Tuning a minibinder against a Spirosoma histidine kinase

The target is a histidine kinase from Spirosoma, or possibly a single domain of it. Its binding site spans helices and loops, with acidic side chains beside a patch of hydrophobic ones.

Target sequence: MAFHSPTGLGQSDEPTVWVVDDDEDDRLFISSAFEDIQCPVSVLALADGDQLLPKLASCQKLPRLILLDINMRRQNGFDTLTQLRSTPTFAHLPVVMLTTSSDSCDLQRSLALGANQFMTKPANYNQLVMLAQGLTEQWALA

Starting binder, 66 residues: MRLERLFRAARETIRFIRELIEALERGGYGGSERRRLFLSLRYVIRRLKYLMRKIEEEEERERRRQ

Predicted structure:
């Protein structure tokens, strides 16, 4: 009898993208969009900003990209980003803000706090899939 | 956002909802395609709800200016 150390159904089932968003539907839509691109990417979804650092500390493999919403009820995205950037172990993780806001003040504040990019959630699902494809290419998520 | 732009976006969103419903009625899609059509429909319905809220907020702002 031979034992193999199973790592799931394939080598790409480890999440390379983490989504932090307190809206249940947005977590579903974003995760589904990454499943619907040409080379599907597994996503880990967190419902609150205050879950990010504890989850990072407990995981063996870090994400290649964090998608972070701004308007969250428990800990908003600005506070979450500030906390991440002030934690040396995780301060260099790439963060793209993905939010309903198109406000230039939110854009400027995001970049000043150390976000790598600021993106507004698109108007329809097909555009969200195209956005996920673009992010996957840009950040080598597949 | 100005009321004219918001109403135009809402009308376009409604047109897209109708198109998605017609596609679901026609059938002929595999399971994953049909799943994506329902996801698209849920997404666009949420967009319409958002636009209606923004229209209400903009109408209240204009009423207060008068």
């Amino acid at each position: 009898m031979a034992f193999h150390s199973p790592t799931g159904l394939g080598q790409s089932d480890e999440p390379t993208v983490w989504v932090v968003d307190d809206d249940e539907d947005d977590r579903l839509f974003i995760s589904s969009a990454f499943e619907d691109i040409q080379c599907p990417v597994s996503v880990l979804a967190l419902a609150d900003g205050d879950q990010l650092l504890p989850k990072l500390a407990s995981c063996q493999k870090l994400p290649r990209l964090i998608l972070l919403d701004i308007n969250m009820r428990r800990q908003n995205g600005f506070d979450t980003l500030t906390q991440l950037r002030s934690t040396p172990t995780f301060a260099h993780l790439p963060v793209v803000m993905l939010t309903t806001s198109s406000d230039s003040c939110d854009l400027q504040r995001s970049l000043a706090l150390g976000a790598n990019q600021f993106m507004t959630k698109p108007a329809n699902y097909n555009q969200l899939v195209m956005l996920a494809q673009g992010l996957t290419e840009q950040w080598a998520l597949a | 956002m100005r009321l004219e732009r918001l109403f135009r976006a809402a009308r376009e969103t409604i047109r897209f909802i109708r198109e998605l419903i017609e596609a679901l009625e026609r059938g002929g899609y595999g399971g994953s395609e049909r799943r994506r059509l329902f996801l698209s429909l849920r997404y666009v319905i949420r967009r319409l709800k958002y636009l209606m809220r923004k229209i209400e907020e903009e109408e209240e702002r204009e009423r207060r200016r008068q």

The binder meets the site mainly through its second helix. Each mutant is compared with the reference, meaning the best design so far. Every structure and every effect on binding described here comes from computation, not experiment.

Problem: Do R35K, S40D, R42K and R47L together predict a stronger binder, a weaker binder, or no change?

Solution: A much weaker binder. In the reference, R35 forms salt bridges with target E35 and D36, and R42 with target D25. Binder R47 rests on target A123, while S40 grazes target Y125 and N126. The mutant cannot be placed reliably on the target, and no single replacement can be blamed.

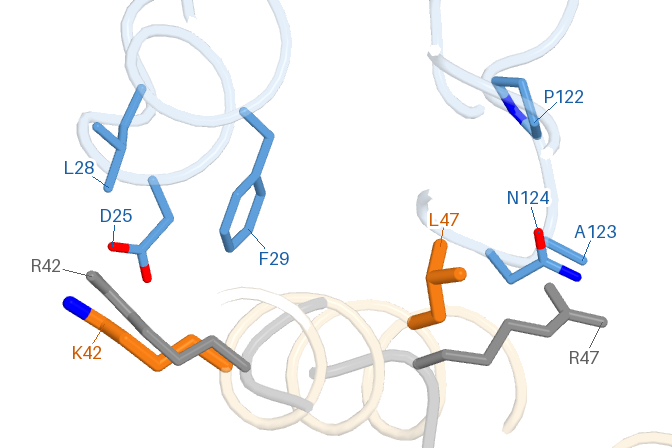
R42K and R47L near target D25, F29 and A123, with old side chains in gray, new ones in orange and target residues in blue. In every panel, a dashed line is a polar contact in that particular model; the description keeps to bonds found in a majority of the models.

Problem: Weaker or stronger: the binder with R35H?

Solution: Weaker, the prediction says. Arginine pairs with the acidic E35 and D36 on a target helix, whereas histidine makes no lasting contact. Shorter and mostly uncharged, it probably lacks the reach and charge for the job.

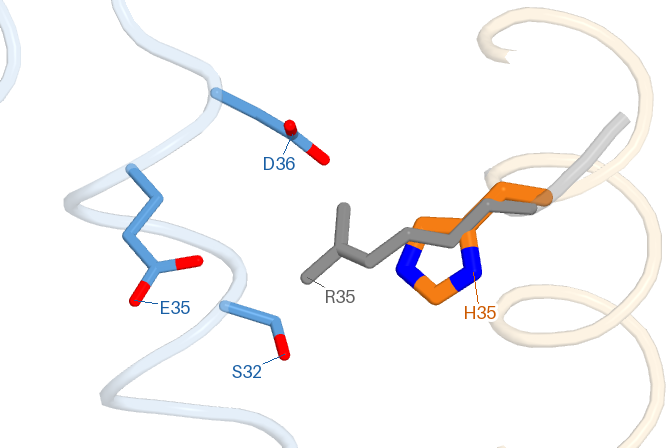
R35H beside target S32, E35 and D36.

Problem: Does the pair R42A and R46F hurt or help binding?

Solution: It is predicted to hurt. Both arginines lie against target F29, with R42 bridging to target D25 and R46 to the target's cluster of D23, D25 and D26. The mutant has no dependable bound structure, plausibly because those aspartates lose their positive partners.

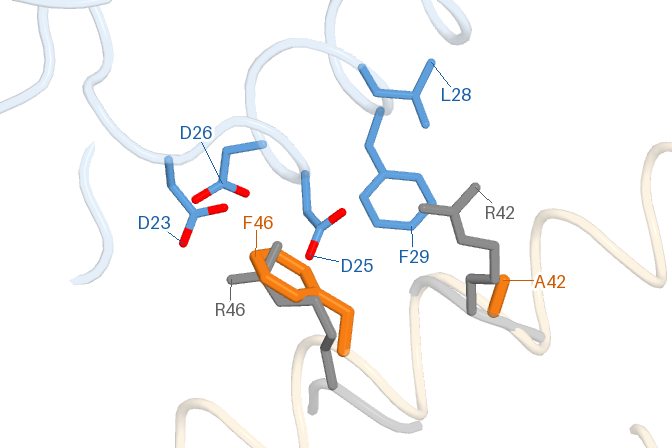
R42A and R46F with target D23, D25, D26 and F29.

Problem: With Y43H, is binding tightened or loosened?

Solution: Greatly loosened, by the look of the model. Binder Y43 sits at the centre of the site, touching target F29, P122, A123, N124 and Y125 and hydrogen bonding to the backbone of P122. No convincing complex emerges with histidine, whose smaller ring probably cannot both fill the space and reach that backbone.

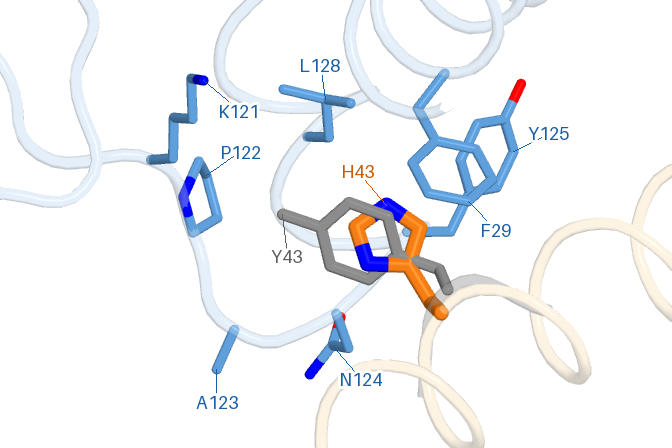
Y43H among target F29, P122, N124 and Y125.

Problem: Which label fits R46Y: beneficial, detrimental, or neutral?

Solution: Detrimental to predicted binding. Tyrosine hydrogen bonds to target D23 and D26 and still touches target F29, but the arginine's salt bridges are gone, and binder L39 loses contact with F29. Neutral hydrogen bonds seem a poor substitute for a positive charge in such an acidic spot.

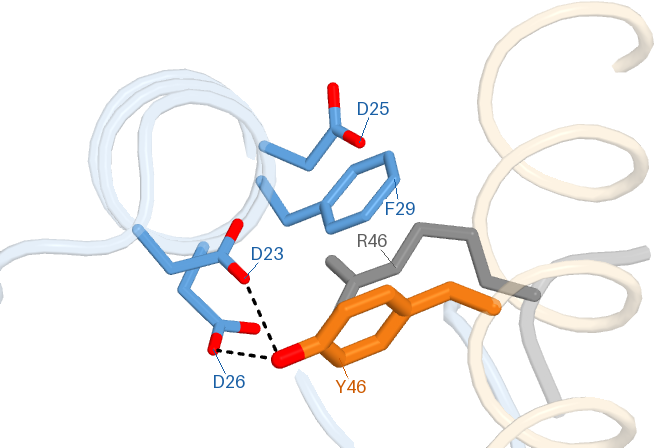
R46Y facing target D23, D25, D26 and F29.

Problem: Where does R42F belong: stronger binder, weaker binder, or no change?

Solution: Essentially no change is predicted, so the reference keeps R42. Phenylalanine gives up the salt bridge to target D25 but stays against target F29. Either that bridge is worth little, or contact between the aromatic rings makes up for it.

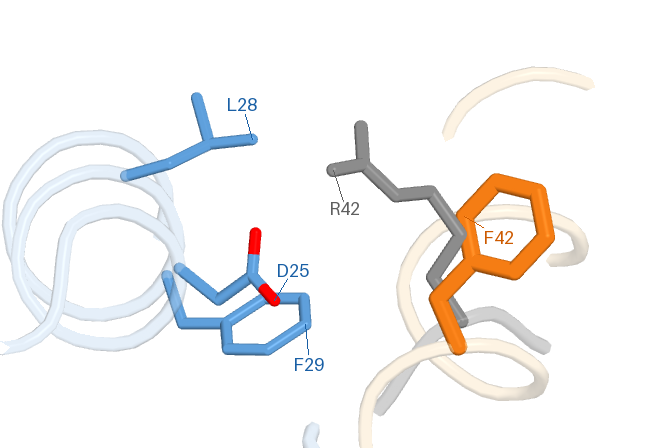
R42F next to target D25, L28 and F29.

Problem: Is the binder weaker or stronger with F16E, R42M, R46E and R47P?

Solution: Far weaker in the calculation, with no trustworthy placement. In the reference, F16 reaches from the first helix to target N124, R42 and R46 pair with the target's aspartates, and R47 touches target A123. Glutamate at 46 probably repels those aspartates, and proline may distort the binding helix, though these effects cannot be separated.

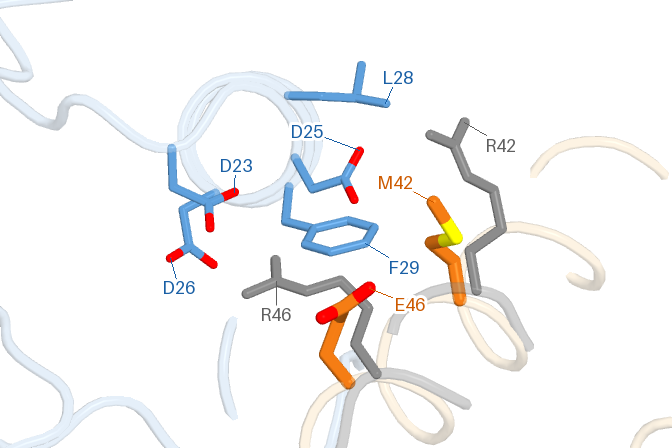
R46E and R42M laid onto the reference pose, near target D23, D25 and D26.

Problem: Does S40L help or hurt binding?

Solution: It hurts predicted binding badly. The binder's serine only brushes target Y125 and N126, yet with leucine the model finds no clear way to dock. A likely reading is that the gap is too narrow for a bulky side chain. Light contact need not mean spare room.

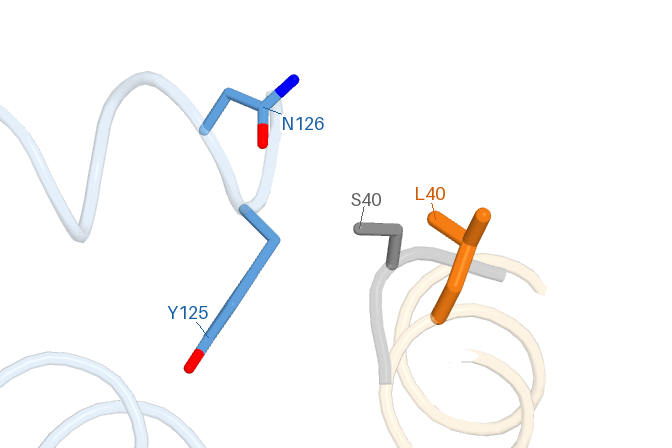
S40L beside target Y125 and N126.

Problem: Do R36K, L39D, R42L and R46Y tighten or loosen binding?

Solution: They loosen it sharply in the prediction, leaving the bound arrangement uncertain. In the reference, R36 touches target D36, and L39 nestles against target L28, F29 and Y125. Aspartate should be costly in that oily patch, and the charges at 42 and 46 vanish too. R46Y is already unfavorable alone, so the blame may be shared.

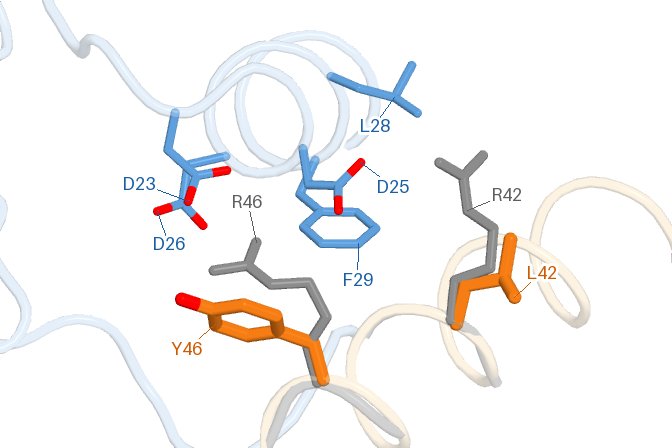
R46Y and R42L overlaid on the reference pose, with target D23, D25, D26 and F29.

Problem: Is R36L beneficial, detrimental, or neutral?

Solution: Detrimental, as computed. The binder's arginine lies against target D36, while the leucine mutant yields no reliable complex to inspect. The position may prefer a longer side chain with a polar tip.

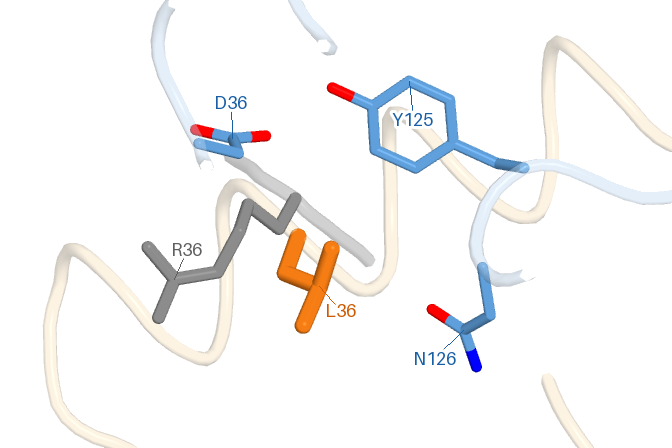
R36L near target D36, Y125 and N126.

Problem: Does R46K make a stronger binder, a weaker binder, or no difference?

Solution: A much stronger binder is predicted, and it becomes the reference. Lysine keeps the salt bridges to target D23 and D26, touches D25 without bridging to it, and no longer rests on target F29. The contacts alone do not explain the gain. Perhaps lysine's compact charged tip fits among the aspartates better than arginine's broad, flat one.

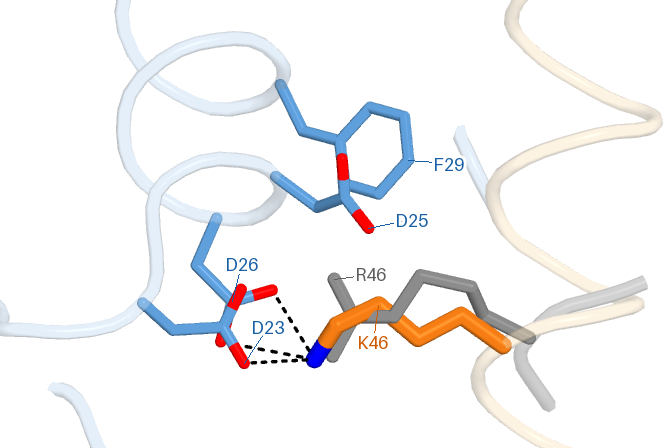
R46K with target D23, D25, D26 and F29.

Problem: Weaker or stronger: the binder with F16E and R36Y?

Solution: Stronger in the model, and both replacements carry forward. In the K46 reference, R36 lies on target Y125 and V129 and hydrogen bonds to target N126. Tyrosine preserves all of this and adds contact with target D36, its ring and hydroxyl apparently suiting a partly oily, partly polar surface. Binder E16 hydrogen bonds to target N124, which F16 only skims in that reference. Either replacement, or both, could be responsible.

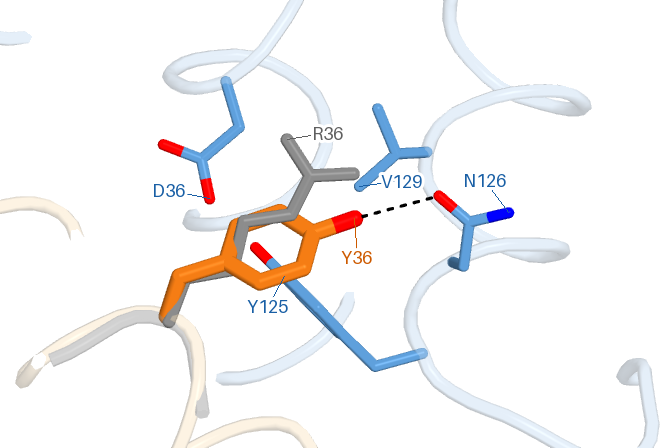
R36Y among target D36, Y125, N126 and V129.

Problem: Taken together, do R5E, S32K, V44A and R47Y hurt or help?

Solution: They help predicted binding, and all four join the reference. Binder positions 5 and 32 have no steady contact before or after. Alanine at 44 drops valine's contact with target N124, and tyrosine at 47 takes arginine's place on target A123. Elsewhere, binder R35 gains a hydrogen bond to target S32, while E16 loses its hold on target N124. This mixed exchange points to no clear cause.

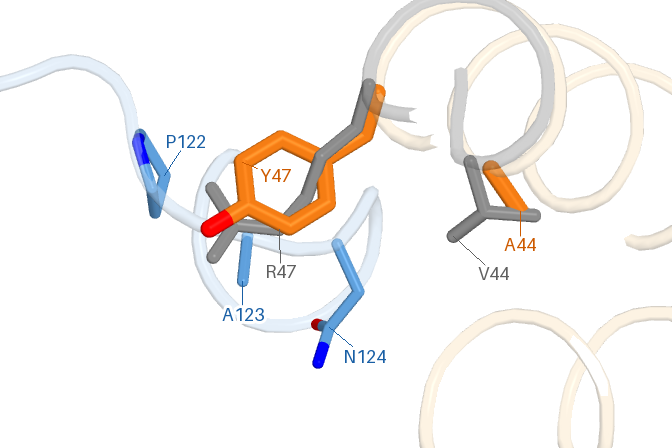
R47Y and V44A beside target P122, A123 and N124.

Problem: With E22A and F38E, is binding tightened or loosened?

Solution: Seemingly neither, going by the prediction, and the reference stands. Position 22 is on the binder's first helix and 38 on its second, and neither engages the target with its old or new side chain.

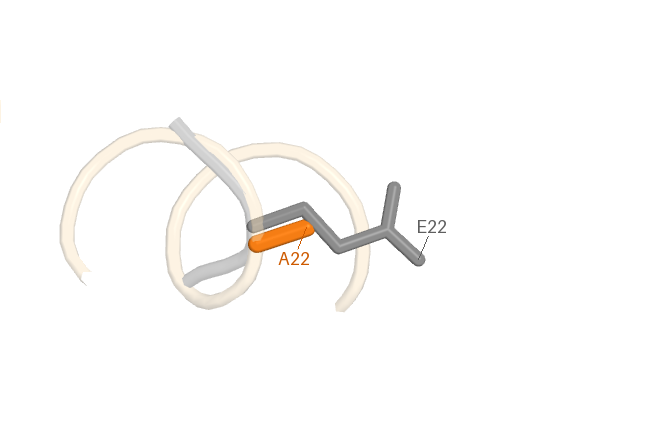
E22A, with no target residue close enough to be drawn.

Problem: Which label suits Y36W, Y43I, K46H and Y47I together: beneficial, detrimental, or neutral?

Solution: Strongly detrimental in the model. Binder W36 hydrogen bonds to target D36 instead of N126, and I47 still touches target A123. But I43 loses target P122 and L128, including the backbone hydrogen bond, and H46 trades salt bridges for a hydrogen bond to target D26. Binder R35 also lets go of target S32 and E35, and L39 of target L28. New contacts from binder S40 to the target's Y125 backbone and from binder Y50 to target T100 do not compensate. Earlier mutants make 43 and 46 the likeliest culprits.

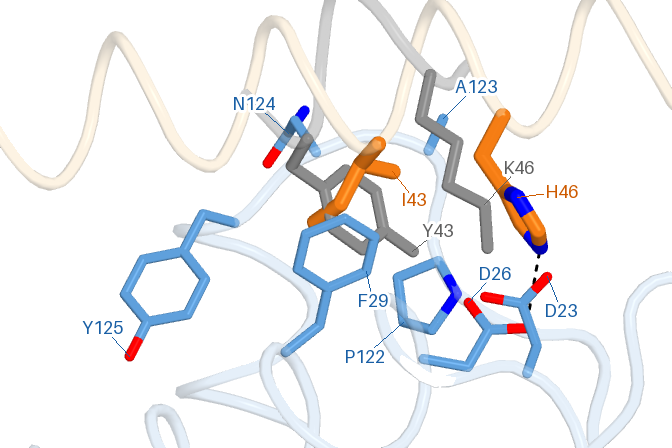
Y43I and K46H with target D23, D26, F29, P122 and Y125.

Problem: Stronger binder, weaker binder, or no change: which describes E16K with L39F?

Solution: A weaker binder, by prediction. Phenylalanine meets the same target residues as leucine: L28, F29, S32 and Y125. Binder R35, however, loses its salt bridge to target E35, and K46 gains contact with target F29, suggesting that the larger ring nudges the helix. Lysine at 16 loses glutamate's faint contact with target N124 and may also contribute.

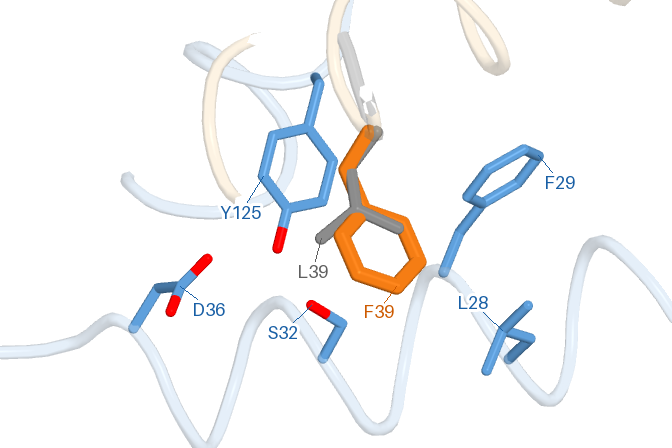
L39F against target L28, F29, S32 and Y125.

Problem: Is the binder with Y43N weaker or stronger?

Solution: It is expected to be far weaker, and it settles into no credible position. Asparagine can hydrogen bond, but is probably too short to reach the target's P122 backbone or cover target F29, Y125 and L128 as tyrosine does. This echoes the histidine result.

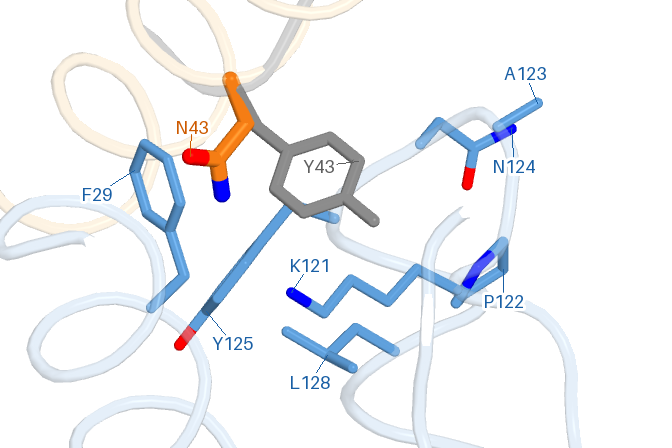
Y43N laid onto the reference pose, among target F29, P122, Y125 and L128.

Problem: Do R18E, A23M, K54E and E56P hurt or help binding?

Solution: Neither, as computed, so none is kept. Binder positions 18 and 23 on the first helix, and 54 and 56 on the second, make no sustained target contact in either version. Even proline seems tolerated, perhaps because it falls beyond the binding stretch.

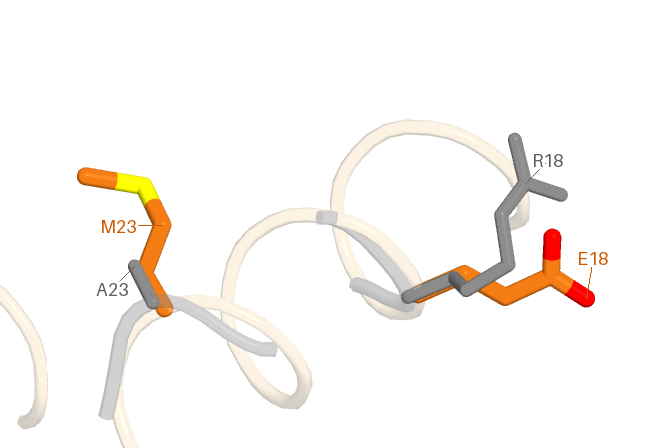
R18E and A23M, with no target residue near enough to show.

The best design overall carries R5E, F16E, S32K, R36Y, V44A, R46K and R47Y, and is predicted to bind far better than the start, through a confidently modelled interface.

Final sequence: MRLEELFRAARETIREIRELIEALERGGYGGKERRYLFLSLRYAIKYLKYLMRKIEEEEERERRRQ

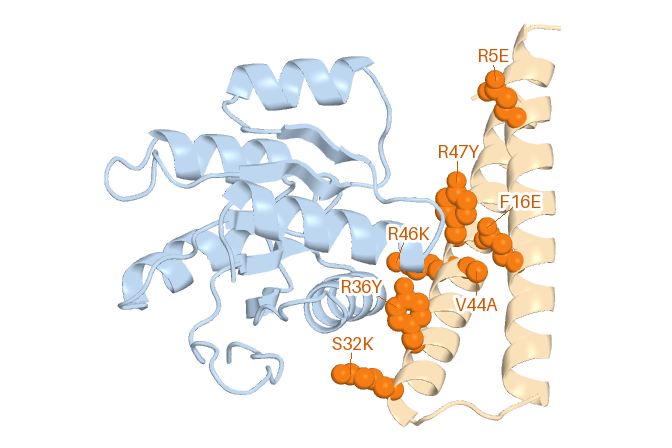
The whole final complex, with the target in pale blue, the binder in pale orange and side chains that differ from the start as orange spheres.

The predictions favor a helix with a hydrophobic middle and positive charges on either side. At its centre, binder Y43 covers target F29 and the neighboring loop and hydrogen bonds to the target's P122 backbone, while L39 fits against target L28, F29 and Y125. Lysine is the best residue tried at 46, facing target D23 and D26, and arginine at 35 reaches target S32 and E35. Tyrosines suit 36 and 47, although each arrives alongside other replacements. Position 42 accepts arginine or phenylalanine against target F29.

The same predictions argue against smaller side chains at 43, histidine at 35, leucine at 36, bulk at 40 and loss of the positive charge at 46. Less certainly, since the evidence comes from combined replacements, they also discourage aspartate or phenylalanine at 39 and proline within the binding stretch of the helix.